Reshaping a nanobody against a RelE/ParE family toxin

A glutamate sits on a helix of the target, with one lysine right beside it and another about a turn earlier. Further along, the helix becomes rich in leucine, and a second helix and a short stretch of strand lie nearby. The protein is a type II toxin-antitoxin system toxin of the RelE/ParE family, from Acidobacteriota, and the sequence may cover only one domain.

Target: MAGSGDPQEGFAAGFTPAGPQKVKRTGLRLSEAAAADIVEQADRYKEQSGPPLAKRWEKAVTSALLRVLENPRAGTICTFRRAELSGVRRVPVAGFRKHLIFYQFRGAEILVLRVLHGARDLESLR

Starting nanobody (VHH, 126 residues): QVQLQESGGGLVQAGGSLRLSCAASERTLILYAMGWFRQGPGKEREFAAAITAITGRTYYADSVKGRFTISRDNDKNTVYLQMNSLKPDDTAVYYCAAGWYENSDNLDNLDGYDYWGQGTQVTVSS

Computed backbone of the complex, before any changes:
């Protein structure tokens, strides 16, 4: 008999201190496709506007991935029909807000699936 | 906190080679800029080599260009420094360092790195 209630009723007097070390460290891995997405977009920005824009893009993506690592559950849950895309979350890249990082978070592991311009839909890709 | 541990140092004759390794405590090494710095007897710690987060661009001090190669194995969360054609002037304690994405433009500066290993001694004899 597993109860699944969420007792988050705002800030009540029942604040519970958390223990210091409770879970394994969260890991993050980029799929080959996600790594390629990042590099190809950096190359496009370099061609369009030169190395400084490409560097800003790379720093922005890295920053976004570090934020995902710090709080993997903060990303918006995506609703896809394909079962292999169950549990996918997305976050925008700050400063490049039309670019979205799509990832899954399972068993203390983050798998970054793709980094796509928002006009493209992850579900439509093979 | 990233914990870094260097290994692979030792005594080598001039003209020889060594490969240093820097193992990280967590699976997120790809998200950090990584650097190798060295400190000879009575000298200040100086830049040797660096590799950027994610895209893996490499940078070298002029004194080591063409002789040293930095690389990263993301599956092993390990950064390497392959040192060839070693000279007595390369004698130093070699430190591995990791920095956040915000410091990627300052890869040759000590202030760009937040986490440091304890160092490994390299001694090059005539």

All structures and binding changes here are computed predictions, and none has been checked by experiment. Residues are numbered sequentially along each chain, not by an antibody scheme. Each candidate carries one or more swaps in the binder and is compared with the working design, the best so far. At first that is the starting nanobody, which the modelling cannot place on the target with confidence.

1. The I54L+Y101L variant's predicted engagement with the target likely fades. The swaps rearrange a branched side chain in CDR2 and replace an aromatic one in CDR3. Neither this candidate nor its parent has a reliable pose, so there are no contacts to explain the result or divide the blame. The starting sequence remains the working design.

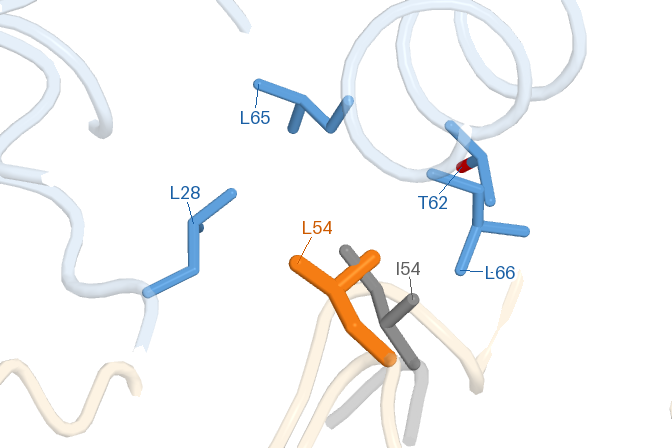
I54L near target L28, T62, L65 and L66, with the old binder laid onto the new pose; in close-ups the old side chain is gray, the new one orange and target residues blue. Dashes in these pictures mark polar contacts in a single prediction; the discussion ignores those that don't recur across predictions.

2. Introducing E102H into the binder lowers its predicted affinity for the target. CDR3 gives up a negative charge for a mostly neutral ring. Again the binder has no dependable placement before or after, so the cause is unclear. The swap is dropped.

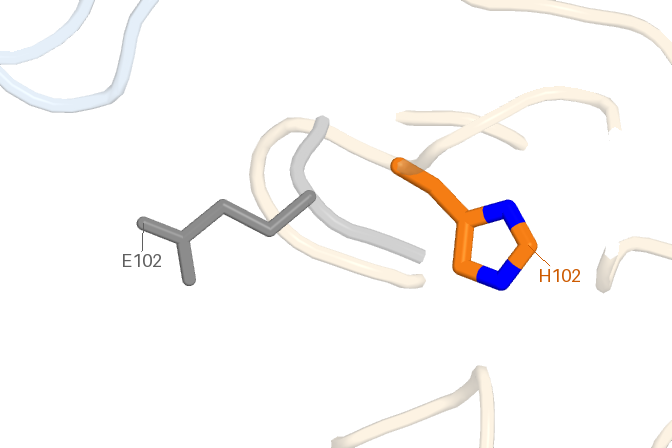
E102H, with the old binder laid onto the new pose and no target residue close enough to draw.

3. T52V appears to improve modelled binding greatly. The swap puts a methyl in place of a hydroxyl in CDR2, keeping nearly the same shape, and the binder now settles into a credible pose. V52 itself only grazes target E58, too little to account for the gain. Perhaps a small nonpolar residue here helps set the loop so that its neighbors can reach the target. This candidate becomes the working design.

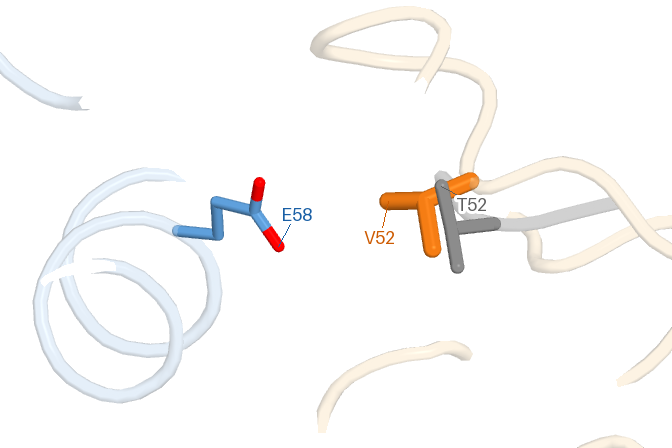
T52V beside target E58.

4. The R57L variant's engagement with the target likely fades sharply in the prediction. In the working design, R57 of CDR2 forms a salt bridge with target E58. Leucine has neither the charge nor the reach to do so, and the pose becomes uncertain. That suggests the ion pair is one of the anchors of the interface, and R57 stays.

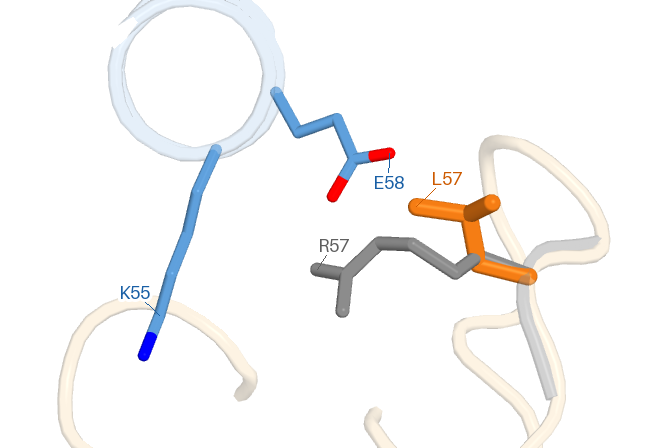
R57L near target K55 and E58, with the variant laid onto the earlier design's pose.

5. Introducing E102S is expected to lower affinity by a wide margin. Binder E102 lies against target S63 and hydrogen-bonds to it, whereas with serine no trustworthy pose emerges. Serine can hydrogen-bond too, but it is much shorter and uncharged. As histidine also fared poorly earlier, the position seems to prefer glutamate's combination of length and charge. E102 is retained.

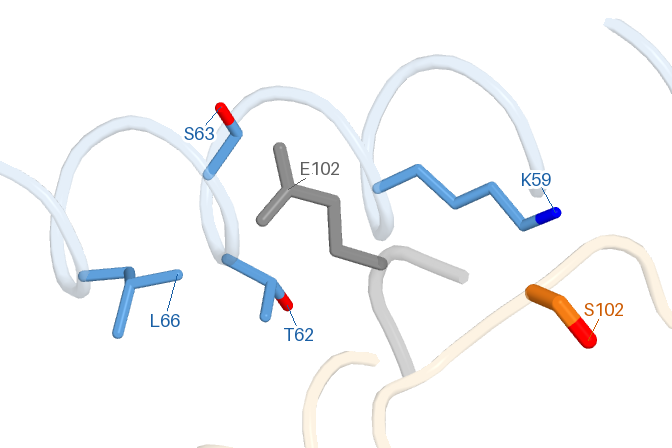
E102S near target K59, T62, S63 and L66, with the variant laid onto the earlier design's pose.

6. Y101F appears to impair predicted binding. The CDR3 tyrosine rests against target E58 and K59 and hydrogen-bonds to E58. Phenylalanine keeps both packing contacts but loses the bond, and the binder shifts. One reading is that a bulky ring suits this spot less well without a hydroxyl to hold it, which need not mean that every side chain here requires that bond. The working design is unchanged.

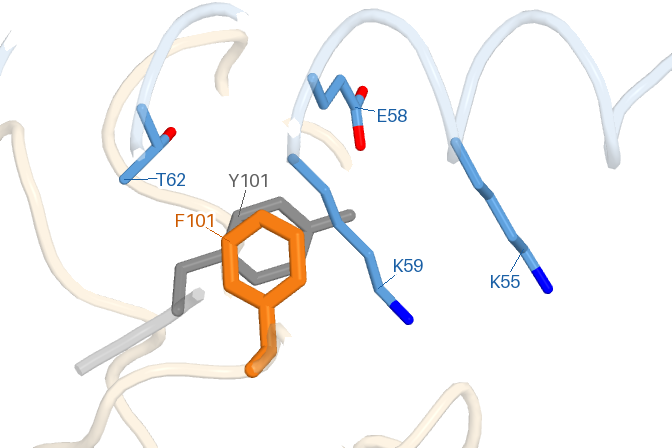
Y101F with target K55, E58, K59 and T62.

7. The T28I variant's predicted engagement likely weakens a great deal. T28 in CDR1 sits against target L69, so a more hydrophobic residue might seem a natural fit, yet isoleucine makes no lasting contact. The pose moves, binder I54 leaves target V61, and binder E102 loses both its packing and its hydrogen bond with target S63. The larger side chain may not fit where threonine does, disturbing the other loops as well. T28 stays.

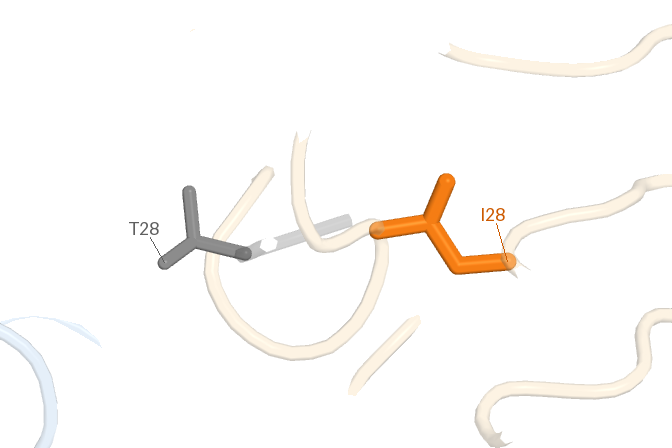
T28I, with the old binder laid onto the new pose and no target residue close enough to draw.

8. Introducing V52H lowers the computed affinity steeply. Valine only brushes target E58, but with histidine in its place the binder can no longer be positioned reliably. Threonine is polar and histidine is both polar and larger, so their poorer showing points to a preference for something compact and nonpolar. V52 is kept.

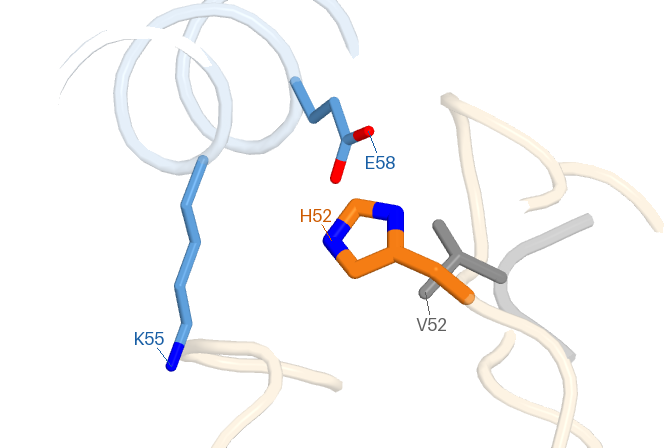
V52H near target K55 and E58, with the variant laid onto the earlier design's pose.

9. I30P+D105N appears to impair modelled binding severely. Before the swaps, I30 in CDR1 lies against target L30, while D105 in CDR3 makes a salt bridge to target K59 and a backbone hydrogen bond with target K55. Afterwards there is no convincing pose. Proline could distort CDR1, and asparagine removes a charge facing the lysines, but this candidate cannot separate the two effects. Neither swap is carried forward.

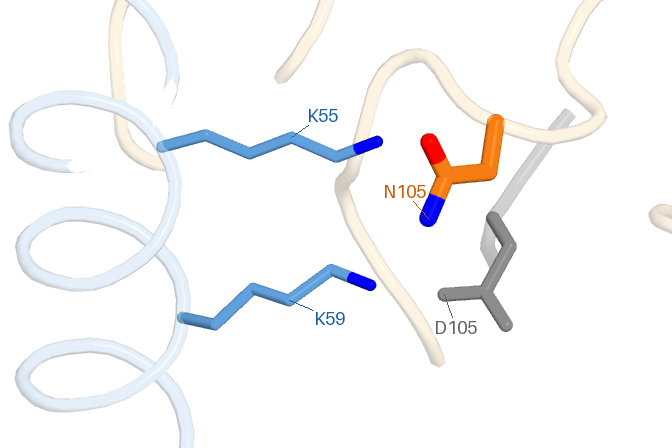
D105N near target K55 and K59, with the variant laid onto the earlier design's pose.

10. The W100L+Y101L variant's predicted engagement likely intensifies. Two CDR3 aromatics become leucines, and the pose shifts. W100 had leaned on target L66, whereas L100 has no steady partner at this stage, and binder I54 slips off target V61. L101 gives up the hydrogen bond to target E58, but it still packs against E58 and K59 and adds T62. Smaller side chains may let the loop sit more snugly along the helix. Neither swap can claim the gain alone, and Y101L was also part of the first candidate, in a different background. Both enter the working design.

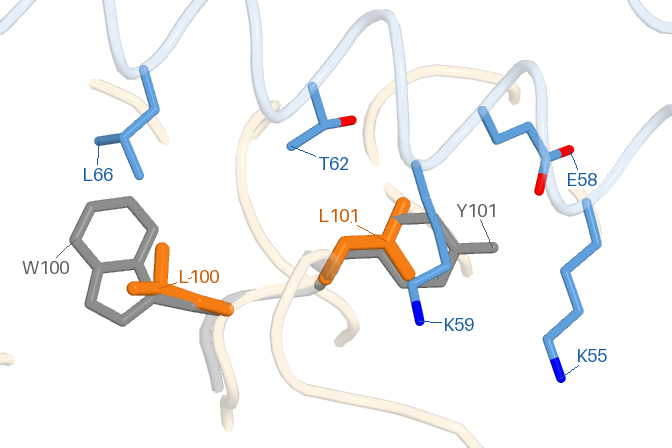
W100L and Y101L with target K55, E58, K59, T62 and L66.

11. Introducing T55H greatly lowers the expected affinity. T55 in CDR2 touches both target helices, packing against V39 and E58 while hydrogen-bonding to E58. With histidine the model loses confidence in the pose, plausibly because the ring is too large for the space between them. The working design keeps T55.

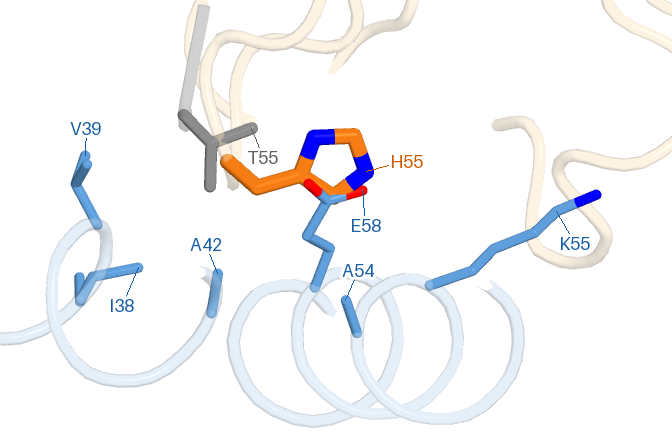
T55H near target I38, V39, A42, A54, K55 and E58, with the variant laid onto the earlier design's pose.

12. L31V+N106D appears to improve predicted binding. In CDR1, L31 had packed against target T62 and L65, and the shorter valine meets T62 and L66. Position 106 in CDR3 has no persistent contact as either asparagine or aspartate. Elsewhere, binder R27 gains packing against target G27 and a salt bridge to target E109, and binder I54 returns to target V61. Valine may let CDR1 seat more closely, though an indirect effect of the new charge is also possible. The pair joins the working design.

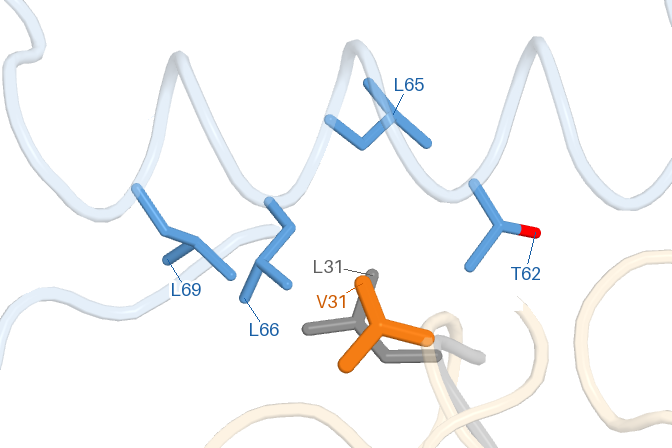
L31V with target T62, L65, L66 and L69.

13. The S104D variant's modelled engagement likely declines. An acid near target K59 looks attractive, but aspartate only skims the lysine, just as serine did. Meanwhile binder T55 loses target V39, and binder E102 loses its packing on target L66 and a salt bridge it had by now formed with target R67. Another negative charge among E102, D105 and D106 may unsettle CDR3. S104 stays.

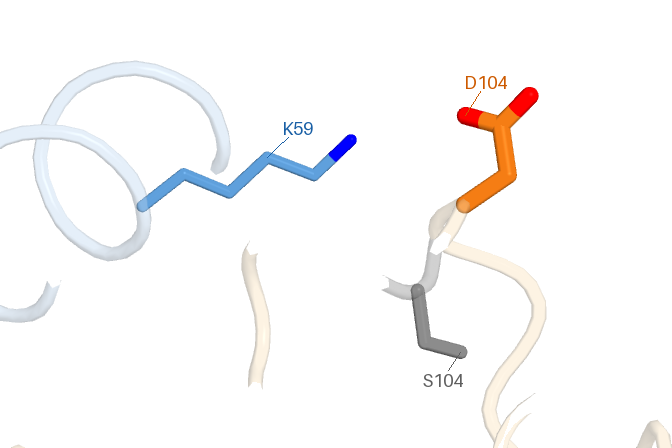
S104D beside target K59.

14. Introducing T55V lowers the predicted affinity. Valine preserves the packing against target V39 and E58 but cannot hydrogen-bond to E58. Binder R27 also loses target G27 and E109, and although binder R57 no longer sits close to the like-charged target K55, that relief is evidently not enough. Together with the histidine result, this suggests that position 55 needs both small size and a hydroxyl. The swap is set aside.

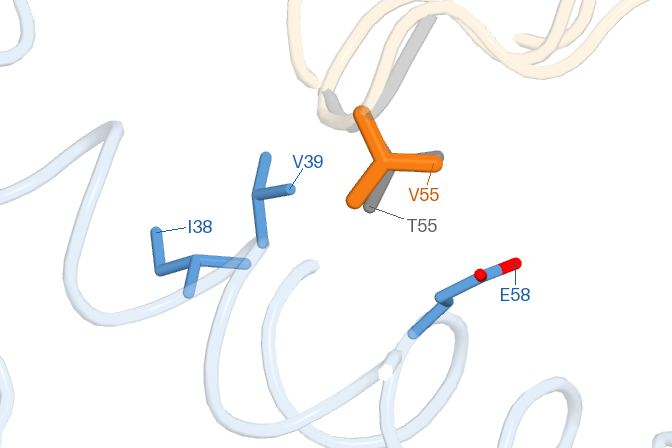
T55V with target I38, V39 and E58.

15. R27W+I30W appears to impair computed binding. R27 in CDR1 had hydrogen-bonded to the backbone of target R25, packed against R25 and G27, and paired with E109. Tryptophan there holds no steady contact. W30 meets target L30 as isoleucine did, and binder I54 trades target V61 for T62. The loss of the arginine's contacts is the likelier cause, but neither swap is tested alone. The working design stands.

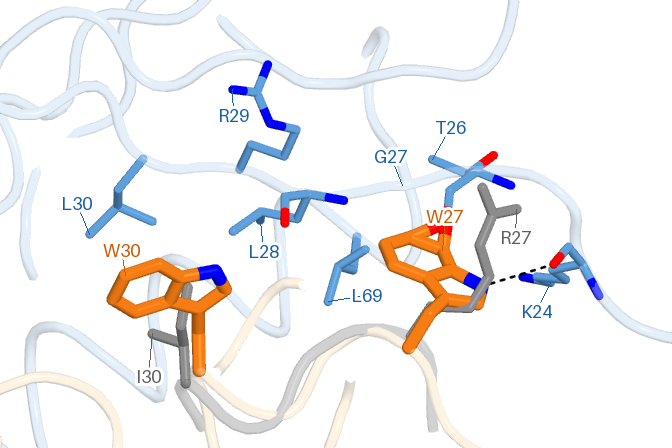
R27W and I30W with target K24, T26, G27, L28, R29, L30 and L69.

16. The D105E variant's predicted engagement likely remains steady. Binder D105 forms a salt bridge with target K59, while the longer glutamate keeps the charge but finds no regular partner. That particular bridge therefore seems dispensable, at least while the position stays acidic. With nothing gained, D105 is retained.

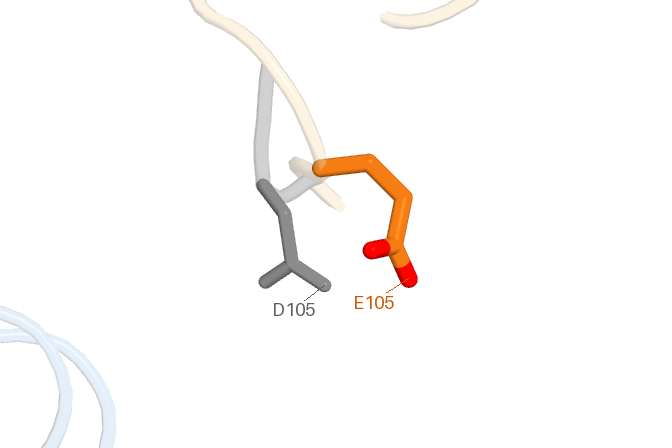
D105E, with the old binder laid onto the new pose and no target residue close enough to draw.

The best design is candidate 12, which carries L31V+T52V+W100L+Y101L+N106D. It is predicted to bind far better than the starting nanobody, and its interface is modelled with confidence.

Final sequence: QVQLQESGGGLVQAGGSLRLSCAASERTLIVYAMGWFRQGPGKEREFAAAIVAITGRTYYADSVKGRFTISRDNDKNTVYLQMNSLKPDDTAVYYCAAGLLENSDDLDNLDGYDYWGQGTQVTVSS

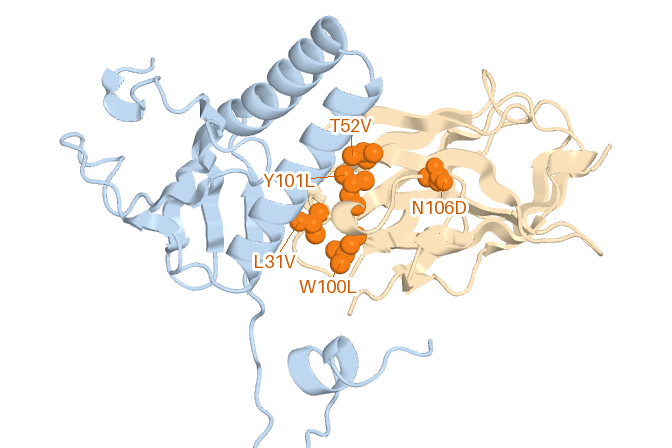
The whole final complex, with the target pale blue, the binder pale orange and the side chains that differ from the start as orange spheres.

The predictions favor a binder organized around target E58. In CDR2, that means an arginine at 57 to pair with it, even with target K55 nearby, and a threonine at 55 to hydrogen-bond to it while touching target V39. Position 52 does best with a compact nonpolar valine, and I54 covers target I38 and V61.

Along the rest of the helix, the models favor modest aliphatic side chains. Binder V31, L100 and L101 together cover target K59, T62 and L66, although each arrived as part of a pair of swaps. Glutamate suits binder position 102, where it reaches target S63, L66 and R67. Either acid is tolerated at 105.

At the strand and adjoining loop, the favored CDR1 keeps T28, which hydrogen-bonds to the backbone of target L28 and packs against L28 and L69. Binder I30 lies against target L30, binder R27 reaches the target's R25 backbone and E109, and binder E26 pairs with target R25.

The predictions argue against extra bulk at binder positions 28, 52 and 55, removing the hydroxyl at 55 or the charges at 57 and 102, and adding an acid at 104. Phenylalanine at 101 also fares poorly, as do the combinations I30P+D105N and R27W+I30W. Overall, they favor compact packing against the helices, with the charged and hydrogen-bonding side chains that meet target E58 left in place.